# A nanobody at the edge of a hydrogenase chaperone

The target was a bacterial hydrogenase formation chaperone of the HypC/HybG/HupF family: MCLAIPGELVSIDASGVMPMGVVRFAGVSRTVCLACTPEARVGDYVVVHAGYAMAVVDAAAAQETLALLGQ

The starting binder was a nanobody: QLQLVESGGGLVQAGGSLRLSCTASGFTLAMGWFRQGPGKEREFVASIDVNDGSTYYADSVKGRFTISRDNAKNTLYLQMNSLKSEDTAVYYCAASSIQYIYPQTTPEDYDYWGKGTRVTVSS

Backbone model:
Amino acid sequence: MCLAIPGELVSIDASGVMPMGVVRFAGVSRTVCLACTPEARVGDYVVVHAGYAMAVVDAAAAQETLALLGQ
Amino acid sequence: QLQLVESGGGLVQAGGSLRLSCTASGFTLAMGWFRQGPGKEREFVASIDVNDGSTYYADSVKGRFTISRDNAKNTLYLQMNSLKSEDTAVYYCAASSIQYIYPQTTPEDYDYWGKGTRVTVSS
């Protein structure tokens, strides 16, 4: 289980009932539901929990967090 | 099923202007214009991100063509100024329900296509 590590939203697919996004973490990508974060845009960083993007994080803040974690 | 309807094509003298329109019947995240000239492959002209309005242009049309979108009417526009004979082509409206972090400049980036509208530029 990943601690709240932010990932970069690299694509949004709005073709289905639920908006889905691909989120890129170091080494892996995951498809998540964006229904809880309708404001999320490609290039944003998001925190993922239980298959959902739960919060949009500022890119600068996200990069600072990733640097602290040795990313 | 998303449908795209183009209009505005026609015959125009070199140096003239035309404005193309494309009305989408449903929700889109990215839209663009492509063109196919006689004996050529379909090529990218311009694209727009539906959410933030970012625009991208092929080098051959920069400064002459302007892509824009009216979100309330769900209509994509291409203002074509200073037209040249090389601009003669069938122009296609394209749309996608998927948006990528990279500019969407290839036909494979788009899921939906209009029937095309013909633009002929005479010298």

The site comprised target strand residues Glu8 to Asp13 and Gly43, plus loop residues Ala14, Ser15, Arg41 and Val42. In the binder's third loop, CDR3, Ser97, Gln99 and Ile101 made backbone hydrogen bonds to target Ala14, Ile12 and Val10, respectively. Numbering is sequential along each chain and follows no antibody scheme.

All structures and binding effects here were computed by a predictive model, not measured. Each design was built on the best one so far, called the parent.

## Around target Ile12 to Ser15

Leu29Tyr enlarged a binder residue that rested against target Ile12 and Ala14. The design was expected to be a weaker binder and was set aside. It had no reliable placement on the target, though one possibility is that the rigid ring fitted poorly in leucine's space.

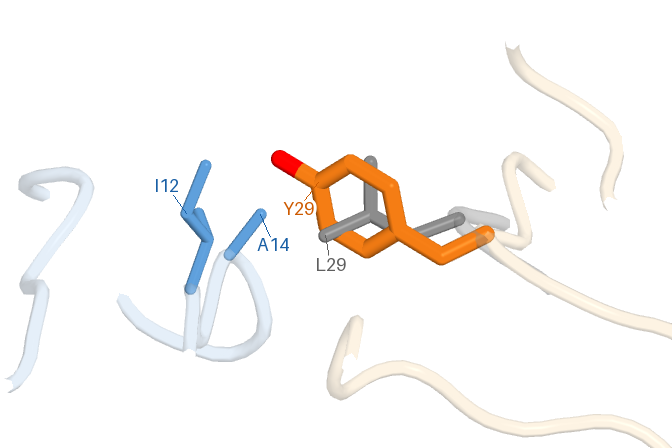
Leu29Tyr beside target Ile12 and Ala14, with the old side chain gray, the new one orange and target residues blue. These views use one predicted model apiece and draw its polar contacts as dashes; the text follows the consensus of the predictions, so the two can differ.

Asp49Ile + Ser97Thr changed one residue with no consistent target contact and another, Ser97, that bonded to target Ala14 and touched Ser15. A stronger binder was predicted, and it became the parent. Thr97 kept serine's contacts, Ile49 found no regular partner, and binder Ile101 gained a contact with target Val42. The loop may have settled differently, but neither change can be credited alone.

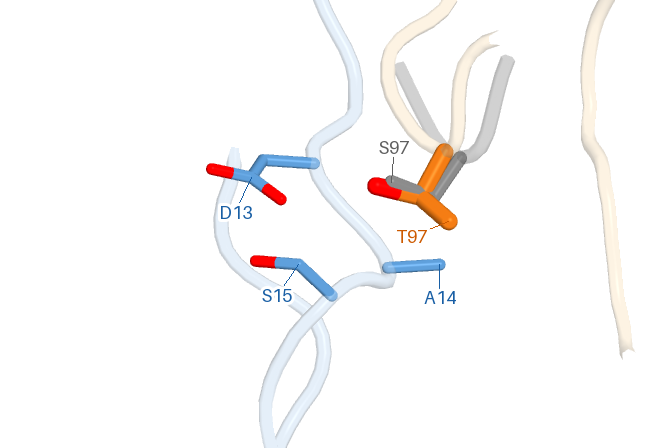
Ser97Thr with target Asp13, Ala14 and Ser15.

## CDR3 and the patch around target Val42

Ile101Leu moved a branch in the side chain that lay against target Glu8, Val10 and Val42. This was expected to weaken binding, so isoleucine stayed. Leu101 preserved the backbone bond and still touched Val10 and Val42, but lost Glu8. Since the two residues are isomers, shape probably mattered here.

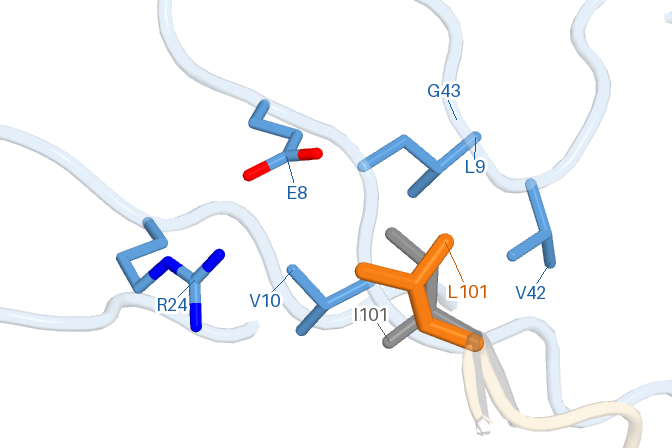
Ile101Leu among target residues including Glu8, Val10 and Val42.

In Asn51Glu + Gln99Trp, the outgoing asparagine only grazed target Arg41, while the glutamine bonded to the backbone of Ile12 and leaned on Val42. The pair was expected to make a much weaker binder and was dropped. No dependable complex emerged. Glutamate can pair with arginine, but nothing showed that it did, and any crowding by tryptophan cannot be separated from the other change.

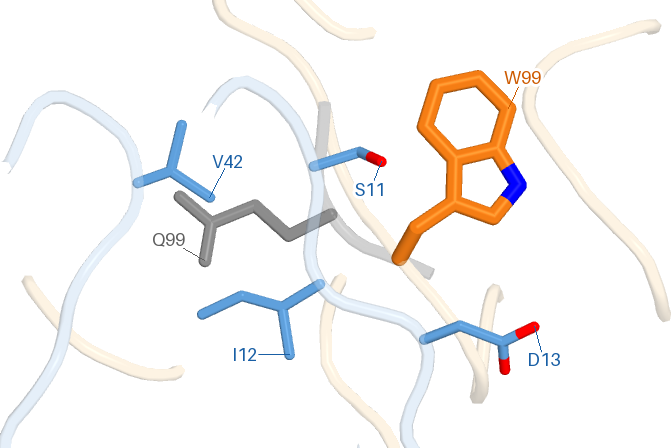
Gln99Trp overlaid on the parent's pose, with target Ser11, Ile12, Asp13 and Val42.

Gln104Pro altered a CDR3 residue that had no lasting contact with the target. Predicted binding fell sharply, the binder's position became uncertain, and glutamine was retained. Contacts do not explain this, although proline restricts the backbone and may have distorted the loop.

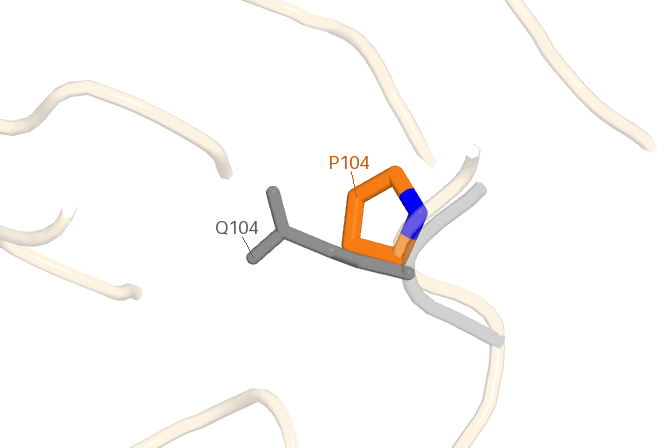
Gln104Pro overlaid on the parent's pose, with no target residue near enough to draw.

Ile101Phe put an aromatic ring where isoleucine met target Glu8, Val10 and Val42. The result was expected to be a far weaker binder than the parent and was discarded. It could not be placed with confidence, perhaps because the broad ring did not fit so close to the paired backbones.

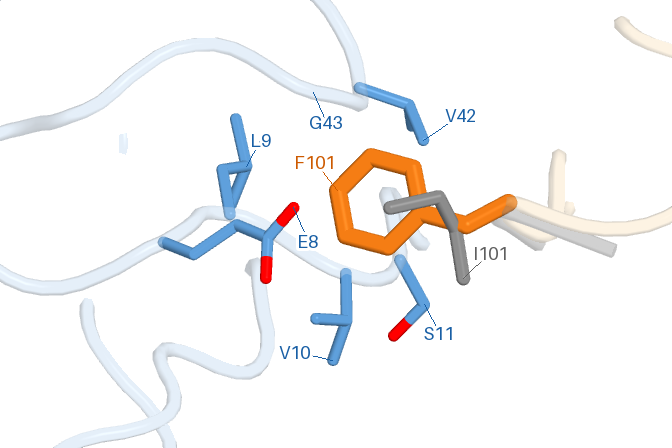
Ile101Phe overlaid on the parent's pose, near target Glu8, Val10 and Val42.

## Opposite target Ser15 and Ser11

Thr97Leu replaced the small polar residue that bonded to target Ala14 and touched Ser15. Much weaker binding was expected, so the parent stood. There was no trustworthy arrangement to inspect, but a purely hydrocarbon side chain may be a poor neighbor for Ser15 and nearby Asp13.

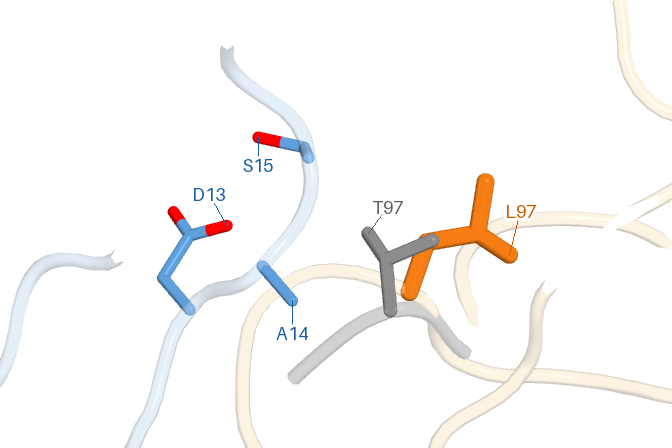
Thr97Leu overlaid on the parent's pose, with target Asp13, Ala14 and Ser15.

Tyr100Phe removed just the hydroxyl from a residue that sat against target Ser11. This design was expected to be a much weaker binder and went no further. Its binding mode was unresolved. The hydroxyl apparently mattered, although the parent showed no hydrogen bond that would explain why.

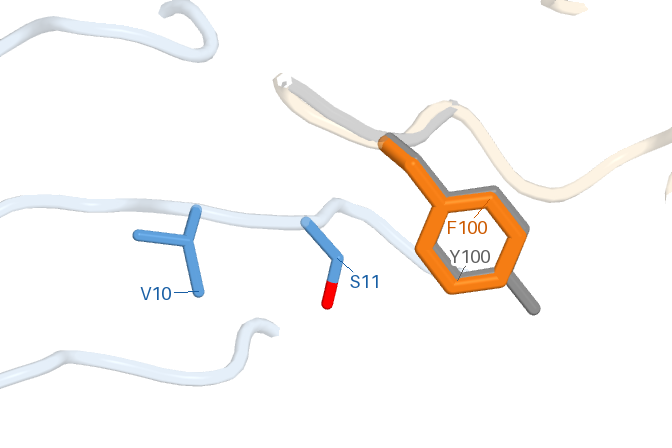
Tyr100Phe beside target Val10 and Ser11.

## The two ends of the backbone pairing

Ile101Ser put a small polar side chain in place of the one covering target Glu8, Val10 and Val42. The prediction was for a far weaker binder, with no settled position, and the change was rejected. Serine probably supplied too little surface to span the patch.

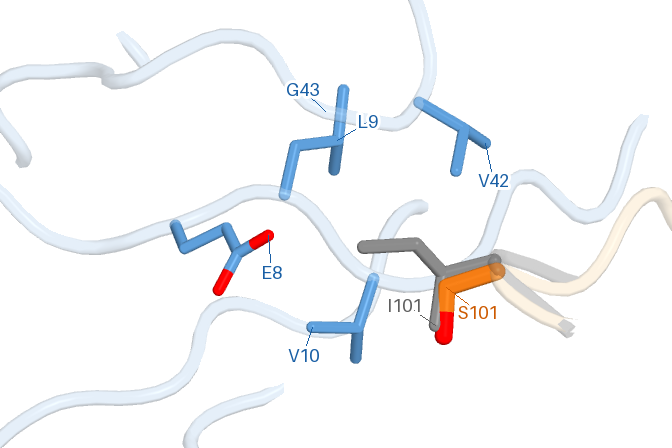
Ile101Ser with target Glu8, Leu9, Val10, Val42 and Gly43.

Ile101Thr kept isoleucine's branch point opposite the same three target residues, in a shorter side chain bearing a hydroxyl. Binding was again expected to be much weaker, leaving the parent in place. No convincing complex formed in the model, which suggests that branching next to the backbone was not enough without isoleucine's length and nonpolar surface.

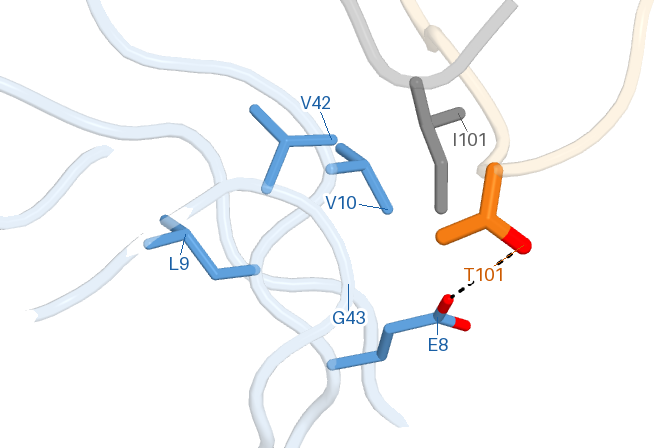
Ile101Thr facing target Glu8, Leu9, Val10, Val42 and Gly43.

Thr97Arg introduced a long, positively charged side chain where threonine contacted target Ala14 and Ser15. This design was expected to be a stronger binder and became the parent. Arg97 kept both the backbone bond to Ala14 and the contact with Ser15, so no new partner accounts for the gain. Its charge may have suited the neighborhood of target Asp13, though no salt bridge was seen. Bulk alone was therefore unlikely to have been leucine's problem.

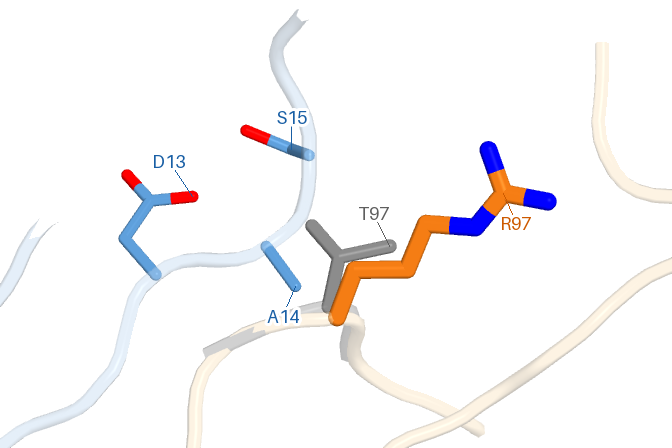
Thr97Arg beside target Asp13, Ala14 and Ser15.

## Beside target Asp13 and Ala14

Phe27Trp + Arg97Pro changed two neighbors of target Ala14: Phe27 pressed against it, while Arg97 bonded to its backbone and touched Ser15. A much weaker binder was expected, and neither change was kept. The modelled complex was unreliable. Proline lacks an amide hydrogen and could have disrupted the backbone pairing, but the larger ring at position 27 might also have contributed.

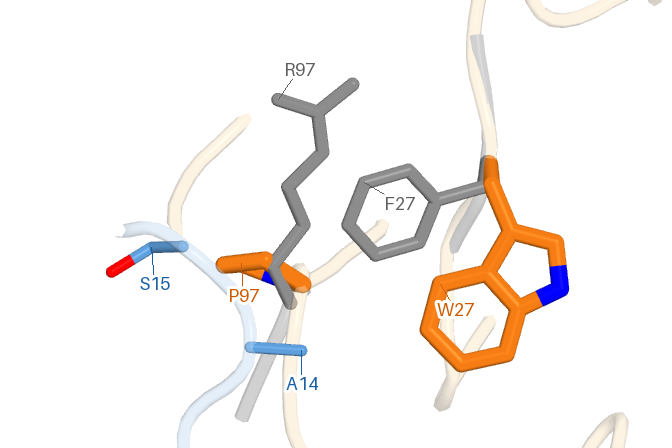
Phe27Trp + Arg97Pro overlaid on the parent's pose, with target Ala14 and Ser15.

Ile98Thr made the residue lying against target Asp13 smaller and more polar. It was expected to bind far more weakly and was not adopted. With no clear placement, the cause is uncertain. Isoleucine may have covered the carbon portion of Asp13 or supported the loop, as a charged neighbor does not always call for a polar partner.

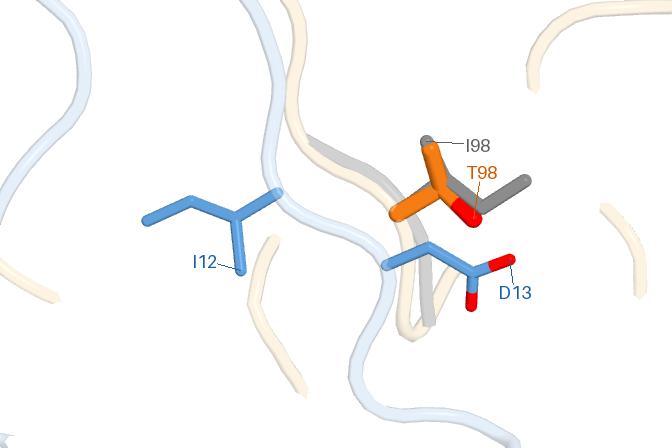
Ile98Thr next to target Ile12 and Asp13.

## Binder Ile101 and its neighbors

Ile101Asn brought an amide to the position touching target Glu8, Val10 and Val42. The expectation was a weaker binder, so Ile101 remained. Asn101 held the backbone bond and the contact with Val10 but lost Glu8 and Val42, which probably explains the decline. Its penalty was milder than those of serine or threonine on the earlier parent, so polarity alone seems not to govern this position.

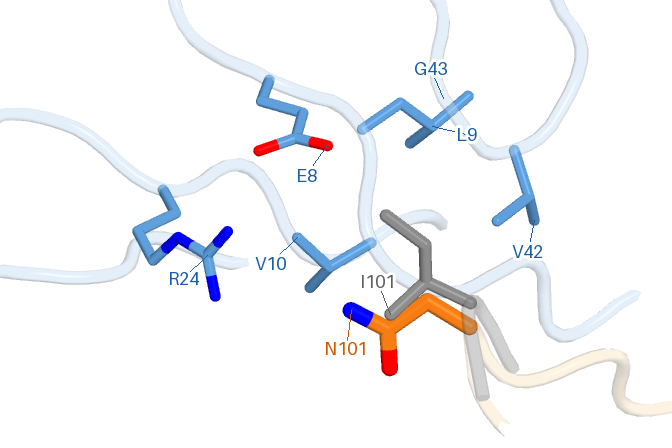
Ile101Asn among target residues including Glu8, Val10 and Val42.

Tyr102Arg exchanged an aromatic residue with no persistent target contact for a charged one. Expected to be a stronger binder, this design took over as the parent. Arg102 had no regular partner either, leaving the gain unexplained by contacts. An effect on loop shape or a longer-range attraction to acidic target residues is possible.

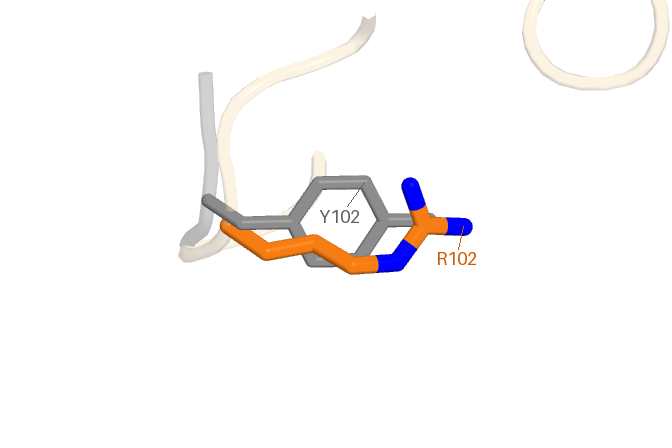
Tyr102Arg, with no target residue close enough to show.

Asn51Arg + Ile101Tyr enlarged the residue touching target Arg41 and the one against Glu8, Val10 and Val42. Together they were expected to give a much weaker binder, and both were dropped. No credible pose was found. Repulsion between the arginines is plausible, as is a ring misfit like that suggested for Phe101, but their effects were not separated.

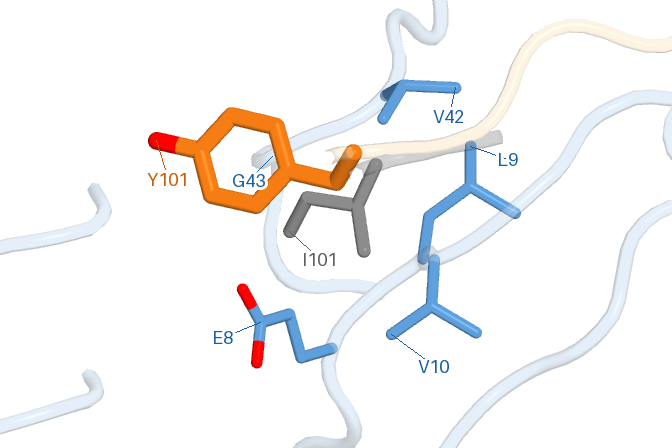
Ile101Tyr with target Glu8, Leu9, Val10, Val42 and Gly43.

Ile98Phe + Ile101Val put a ring at the contact with target Asp13 and trimmed a carbon from the side chain meeting Glu8, Val10 and Val42. This was expected to be a far weaker binder, and the parent was kept. Its position on the target was undetermined. Both replacements were hydrophobic, suggesting that shape mattered at one or both positions.

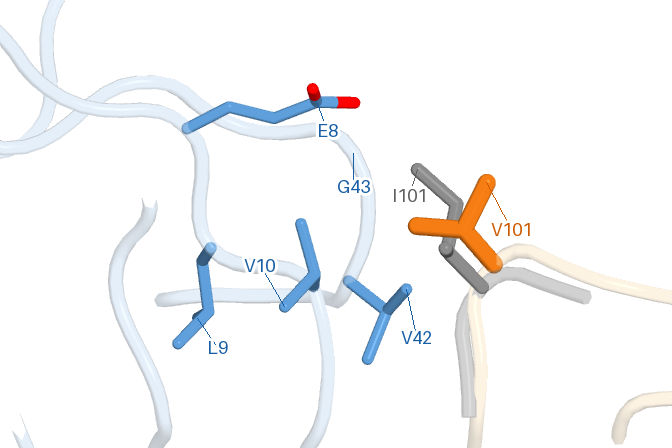
Ile101Val near target Glu8, Leu9, Val10, Val42 and Gly43.

## The whole interface

The best design carried Asp49Ile + Ser97Arg + Tyr102Arg relative to the start. It was expected to be a much stronger binder than the starting nanobody, with moderate confidence in its modelled interface.

Its sequence was: QLQLVESGGGLVQAGGSLRLSCTASGFTLAMGWFRQGPGKEREFVASIIVNDGSTYYADSVKGRFTISRDNAKNTLYLQMNSLKSEDTAVYYCAASRIQYIRPQTTPEDYDYWGKGTRVTVSS

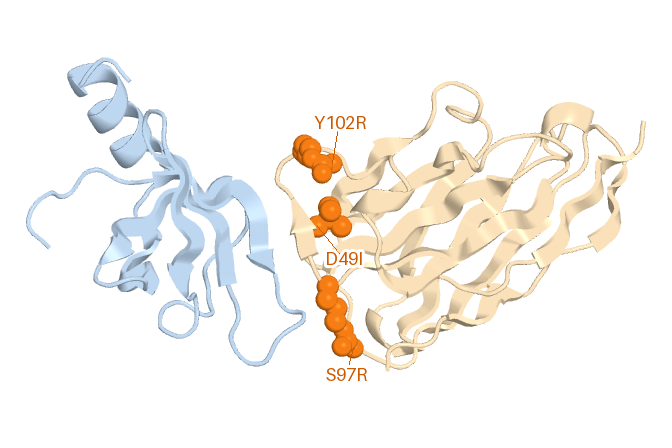
The final complex, with the target pale blue, the binder pale orange and side chains that differ from the start as orange spheres.

The predictions favored a binder whose positions 97, 99 and 101 paired backbone to backbone with target Ala14, Ile12 and Val10. At 101 they preferred isoleucine, which spanned target Glu8, Val10 and Val42, over every smaller, polar, aromatic or differently branched replacement tried. At 97 they favored a polar side chain, especially arginine, and disfavored leucine.

Around that core, they supported keeping binder Leu29 against target Ile12 and Ala14, Ile98 against Asp13, and Tyr100, hydroxyl included, against Ser11. Binder Phe27, Asn51, Gln99 and Ile49 were retained, but those positions were changed only in pairs, so their individual needs remain open. Outside the direct contacts, the predictions favored arginine at 102. They argued against proline in this stretch of CDR3, and every design that put a new or larger aromatic ring at the interface was expected to bind more weakly.